Interviewer: The target is a DUF4240 domain-containing protein: MTISAPLTADDFWASIEDAWATIPDAAAARAALIAGPTEGEETLDYEAASALEPHLRPFLAALKTTLQAYTQPQLAAWDAHITQALYDIDREDVHAATDGSDDGFLYARGFIVAVGKDYYDKVNAQPSTYAIEDAEFESICYEAAHVHDARFGEWPPRTVSRESGSNKAGWPSMSRQ

The starting minibinder is: MSEEEQKAAARRFVEDHRARSLRAASDRRIREELLRQARAENPGIDPDRLRELMYLYIMMLAQ

Where do they meet?

Designer: Binder helix 1 lies against the target's Trp155 and Asp149. Helix 3 faces Tyr107 and the acidic Asp103, Glu136, Glu138 and Glu163, while helix 4 runs along Tyr142, His146 and a loop carrying Arg158. Residues numbered above 100 are the target's, and the rest are the binder's. Every structure and outcome here is a computed prediction, not a laboratory measurement.

Interviewer: Arg39 forms a salt bridge with Glu163. Real talk, is Arg39 to Gly bad news for binding?

Designer: Yes, predicted binding suffers badly, and no reliable complex emerges. Glycine gives up the positive charge and may also loosen helix 3.

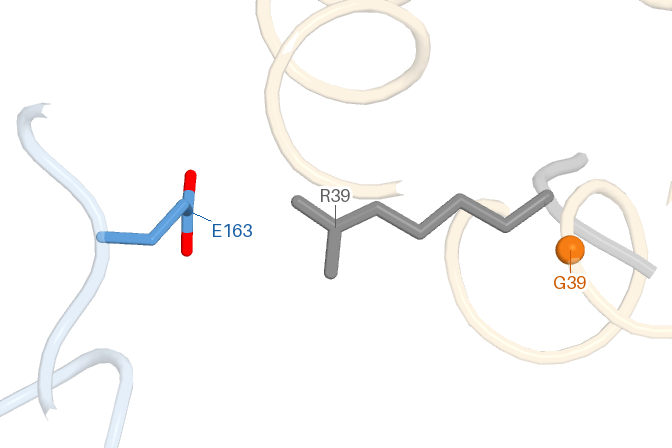
Arg39 to Gly near Glu163, with the old side chain gray, the new one orange and target residues blue. Each close-up shows one of several predicted models, with close polar atoms joined by dashes; the text counts only contacts that most of the models share.

Interviewer: Leu56 rests against His146. Would the Leu56 to Met variant outcompete the starting design?

Designer: No, it is predicted to lose heavily, with no clear placement on the target. Methionine is also hydrophobic, so leucine's particular shape may matter.

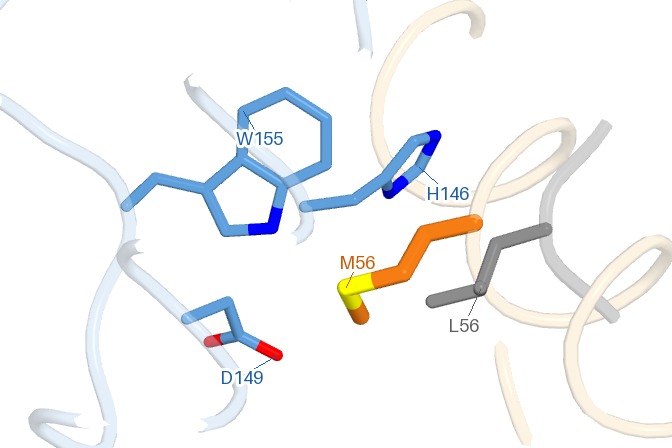
Leu56 to Met near His146, Asp149 and Trp155.

Interviewer: This trial combines Arg31 to Ala, Glu52 to Asp and Tyr55 to Gln. Arg31 pairs with Glu138. Glu52 touches Tyr142, His146 and Arg158, and Tyr55 lies on Glu138, Ser139 and Tyr142. Does the variant outperform the start?

Designer: No, it underperforms by far in the prediction, and its position is uncertain. Losing a charge, shortening an acid and removing a ring could each contribute.

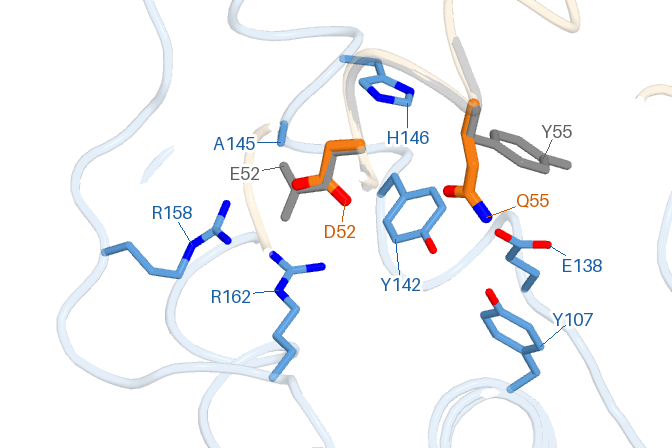
Glu52 to Asp and Tyr55 to Gln, overlaid on the earlier pose near Glu138, Tyr142, His146 and Arg158.

Interviewer: Take Gln6 to His, Glu32 to Asp and Arg51 to Lys. Gln6 touches Trp155, and Glu32 contacts Asp103 and Tyr107. Arg51 bridges Asp103 and Glu163, hydrogen-bonds to Tyr107 and packs against Leu106 and Tyr142. Does this variant bind less or more avidly?

Designer: Much less avidly, the prediction suggests, with no trustworthy arrangement. Charges are largely preserved, so reach and shape may matter, but no one mutation can be blamed.

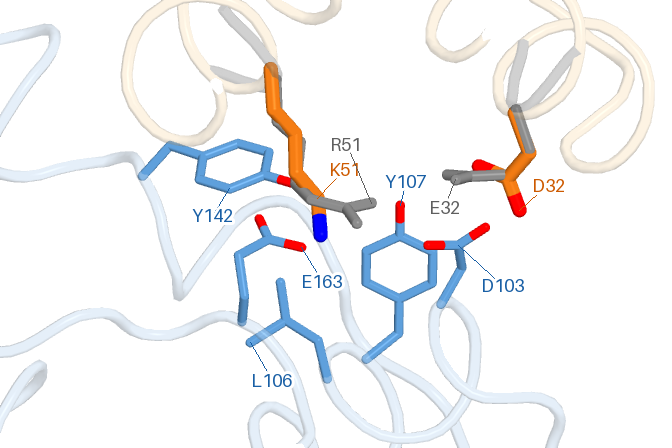
Arg51 to Lys and Glu32 to Asp, overlaid on the earlier pose near Asp103, Tyr107, Tyr142 and Glu163.

Interviewer: Back to the contact with His146. Tag Leu56 to Ile as better, worse or tie.

Designer: Worse, by a wide predicted margin, and without a settled pose. Isoleucine matches leucine's size but branches closer to the backbone. Together with methionine, it suggests a shape-sensitive spot.

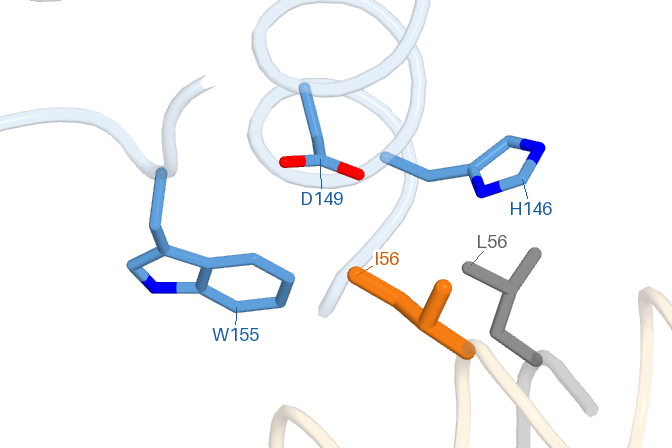
Leu56 to Ile near His146, Asp149 and Trp155.

Interviewer: Arg39 still pairs with Glu163. Does Arg39 to Lys reduce affinity?

Designer: No, predicted affinity increases, making this the best design so far. Lysine keeps that salt bridge. Elsewhere, Arg36 pairs with Asp103, and Asp48 gains contacts with Arg158 and Arg162 while losing its hydrogen bond to Ser161. Arg51 lets go of Asp103 and Leu106. The gain may come from this rearrangement, and the contrast with glycine suggests the charge is useful.

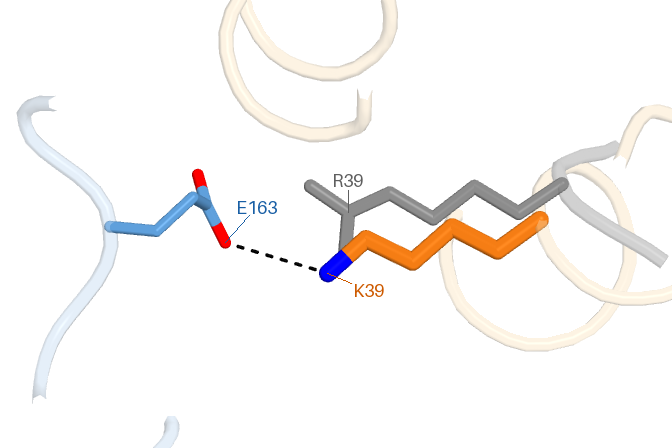
Arg39 to Lys near Glu163.

Interviewer: On that Lys39 design, Arg49 lies against Trp155, close to the similarly charged Arg158. Is Arg49 to Asp bad news?

Designer: Yes, modelled binding suffers severely, leaving no dependable complex. An acid looks suited to Arg158, so charge doesn't explain it. Perhaps the lost packing on Trp155 goes uncompensated in this setting.

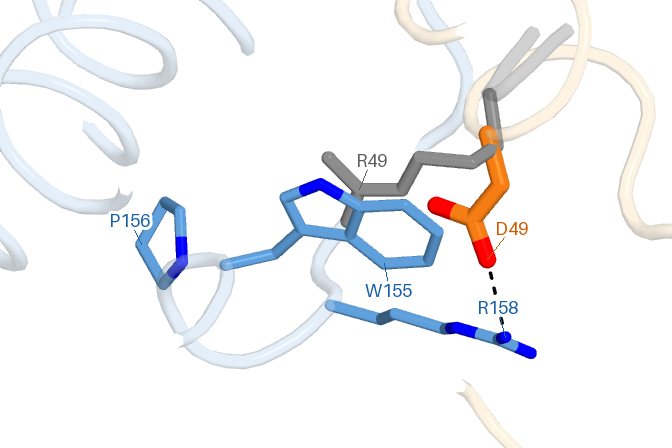
Arg49 to Asp near Trp155, Pro156 and Arg158.

Interviewer: Leu53 also touches Trp155. Would Leu53 to Tyr outcompete the best design so far?

Designer: No, it would be expected to lose by a lot, and its docking is unresolved. The bigger, more polar ring may not fit beside the tryptophan.

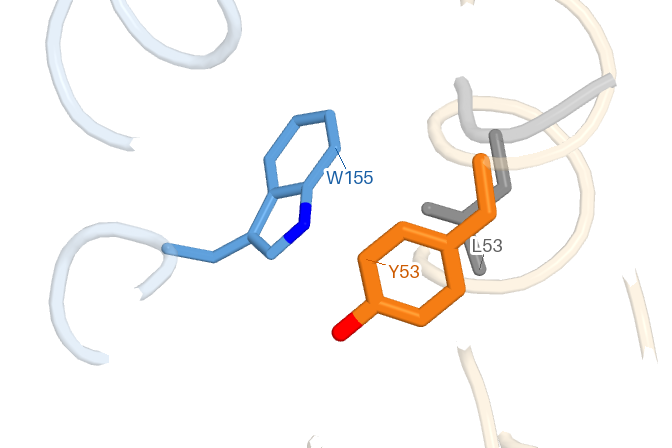
Leu53 to Tyr near Trp155.

Interviewer: Glu3 contacts Glu154 and Trp155, hydrogen-bonds to the latter's backbone, and sits near the acidic Asp149. Does Glu3 to Pro outperform the best design so far?

Designer: No, they are predicted to perform alike, so Glu3 stays. Proline retains only the packing on Trp155, while Arg51 regains Asp103. Relief from repulsion may offset the lost contacts, and proline is often tolerated near the start of a helix.

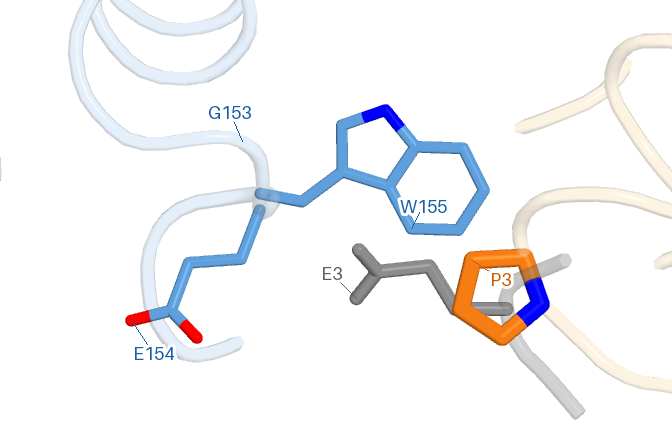
Glu3 to Pro near Gly153, Glu154 and Trp155.

Interviewer: Arg28 lies on Tyr107 and pairs with Glu136. Does Arg28 to Pro bind less or more avidly?

Designer: Far less avidly, as modelled, with no convincing fit. Proline cannot make the salt bridge and may distort helix 3.

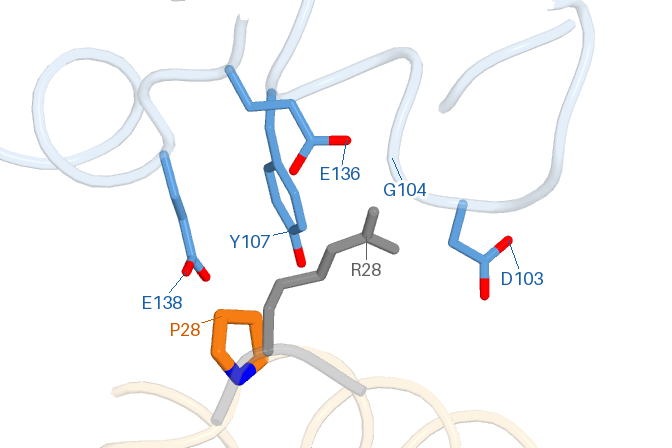
Arg28 to Pro near Tyr107, Glu136 and Glu138.

Interviewer: Consider Glu3 to Gln, Arg28 to Met and Arg51 to Pro. Glu3 touches Glu154 and Trp155, Arg28 touches Tyr107 and Glu136, and Arg51 touches Tyr107, Tyr142 and Glu163. Better, worse or tie?

Designer: Much worse, says the prediction. Gln3 keeps the old contacts, but Met28 merely rests on Glu136 and Pro51 on Tyr142. Glu32 also shifts from Tyr107 to Ser101 and Gly104. Lost salt bridges and a proline within helix 4 are plausible causes, though their effects can't be separated.

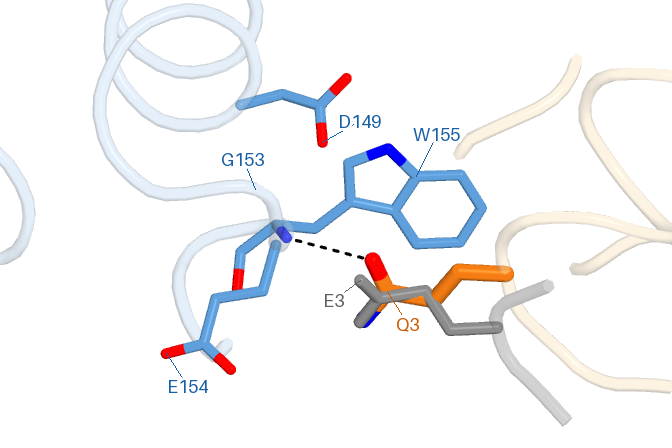
Glu3 to Gln near Asp149, Gly153, Glu154 and Trp155.

Interviewer: Lys7 pairs with Asp149 and leans on Trp155. Does Lys7 to Ser reduce affinity?

Designer: Yes, computed affinity drops sharply, and the binder finds no firm placement. Serine is uncharged and probably too short for either contact.

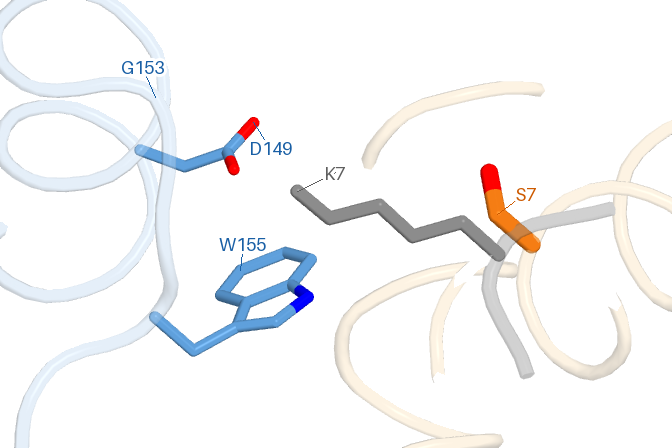
Lys7 to Ser near Asp149, Gly153 and Trp155.

Interviewer: Now Arg31 to Glu, Glu32 to Lys and Asp48 to Thr. Arg31 pairs with Glu138, Glu32 contacts Asp103 and Tyr107, and Asp48 touches Ser161 and pairs with Arg158 and Arg162. Bad news?

Designer: Yes, predicted binding suffers greatly, with the pose left in doubt. Glu31 would put an acid beside Glu138, and Thr48 cannot form salt bridges. Any benefit from Lys32 would be hidden.

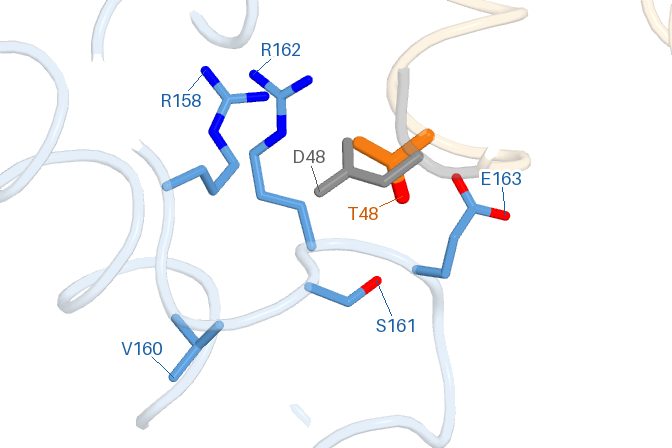
Asp48 to Thr, overlaid on the earlier pose near Arg158, Ser161, Arg162 and Glu163.

Interviewer: Glu3 still contacts Glu154 and Trp155, with Asp149 nearby. Would Glu3 to His outcompete the best design so far?

Designer: Yes, it is predicted to, and it is carried forward with Lys39. Histidine hydrogen-bonds to Asp149 and the Gly153 backbone while still packing against Glu154 and Trp155. Asp48 trades its Arg162 salt bridge for a hydrogen bond to Ser161. Since proline removed the charge and only tied, the new hydrogen bonds and retained packing probably help.

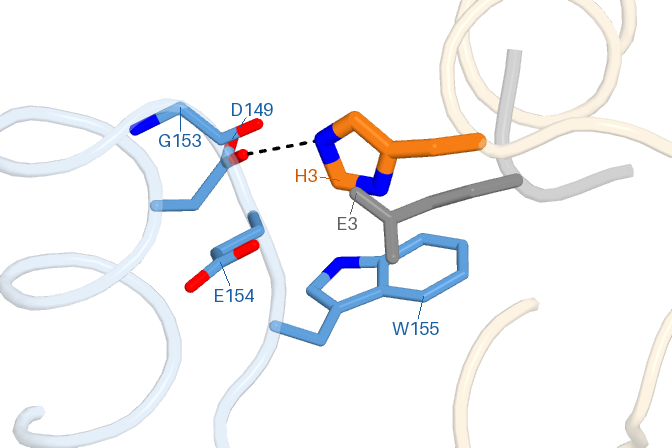
Glu3 to His near Asp149, Gly153, Glu154 and Trp155.

Interviewer: In that design, Arg51 hydrogen-bonds to Tyr107, lies on Tyr142 and pairs with Glu163. Does Arg51 to Gly outperform it?

Designer: No, it is predicted to underperform badly, without a credible complex. Glycine offers no side chain for these contacts and may weaken helix 4.

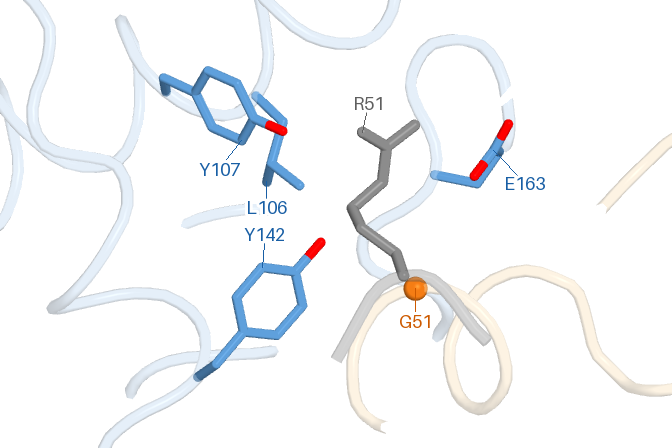
Arg51 to Gly near Leu106, Tyr107, Tyr142 and Glu163.

Interviewer: With those same arginine contacts in play, does Arg51 to Asn bind less or more avidly?

Designer: Much less avidly in the prediction, again with uncertain docking. Asparagine can hydrogen-bond, but it is short and neutral, so it probably cannot span this site.

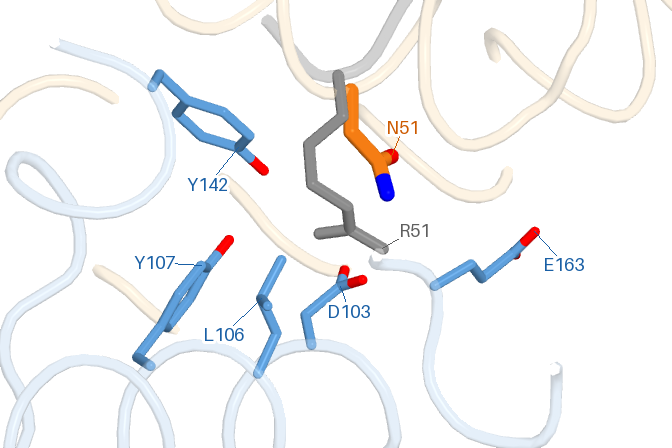
Arg51 to Asn near Asp103, Tyr107, Tyr142 and Glu163.

Interviewer: And how would you tag Arg51 to Gln, at the same spot?

Designer: Worse, with a large predicted drop and no reliable pose. An amide with more reach still falls short, suggesting the site favors arginine's combination of length, charge and hydrogen bonding.

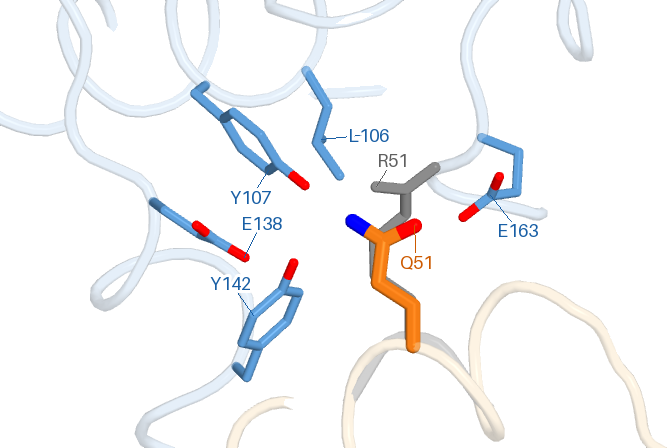
Arg51 to Gln, overlaid on the earlier pose near Tyr107, Tyr142 and Glu163.

Interviewer: Take Glu32 to Leu, Arg49 to Asp and Glu52 to Pro. Glu32 hydrogen-bonds to Tyr107 near the acidic Asp103 and Glu138. Arg49 touches Trp155 and Pro156, near Arg162. Glu52 contacts Tyr142 and His146 and pairs with Arg162. Does this combination reduce affinity?

Designer: No, predicted affinity increases, and all three are kept. Leu32 packs against Asp103 and Tyr107 without charge repulsion. Asp49 hydrogen-bonds to Trp155 and pairs with Arg158. Pro52 nestles against Tyr142, His146 and Trp155, keeping its backbone hydrogen bond to His146. Lys39 and Arg51 gain salt bridges to Asp103, while His3 loses Gly153 and Glu154, and Arg28 leaves Tyr107.

Asp49 fared badly alone, so context evidently matters. Perhaps Pro52 supplies the missing tryptophan packing and removes a competing acid, but no mutation here can take individual credit.

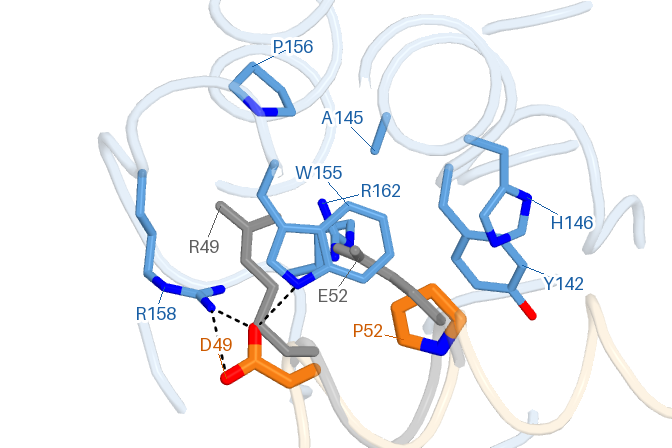
Glu52 to Pro and Arg49 to Asp near Tyr142, His146, Trp155 and Arg158.

Interviewer: Which design is best overall?

Designer: The one carrying His3, Leu32, Lys39, Asp49 and Pro52. It is predicted to bind far better than the start, with a confidently modelled interface.

Its sequence is: MSHEEQKAAARRFVEDHRARSLRAASDRRIRLELLRQAKAENPGIDPDDLRPLMYLYIMMLAQ

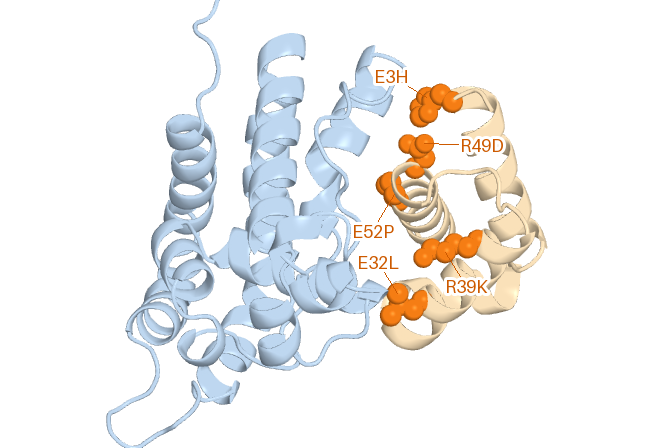
The final complex, with the target pale blue, the binder pale orange and side chains differing from the start as orange spheres.

Interviewer: What does this target want from a binder?

Designer: The predictions favor positive side chains facing its acids: Lys7 at Asp149, Lys39 at Asp103, and especially Arg51, which links Asp103 and Glu163 to Tyr107 and Tyr142. Arg28 and Arg31 pair with Glu136 and Glu138, though the evidence for their charges is less direct. Position 3 favors histidine, which can hydrogen-bond to Asp149 and pack against Trp155.

They also favor closely fitted packing: Leu53 on Trp155, Leu56 on His146 and, less directly tested, Tyr55 on Tyr142. Asp48 holds the loop around Ser161, while Leu32, Asp49 and Pro52 are supported only as a set.

They argue against shortening or neutralizing Lys7 and Arg51, glycine at 39, proline at 28, tyrosine at 53, even conservative swaps at 56, and introducing Asp49 alone.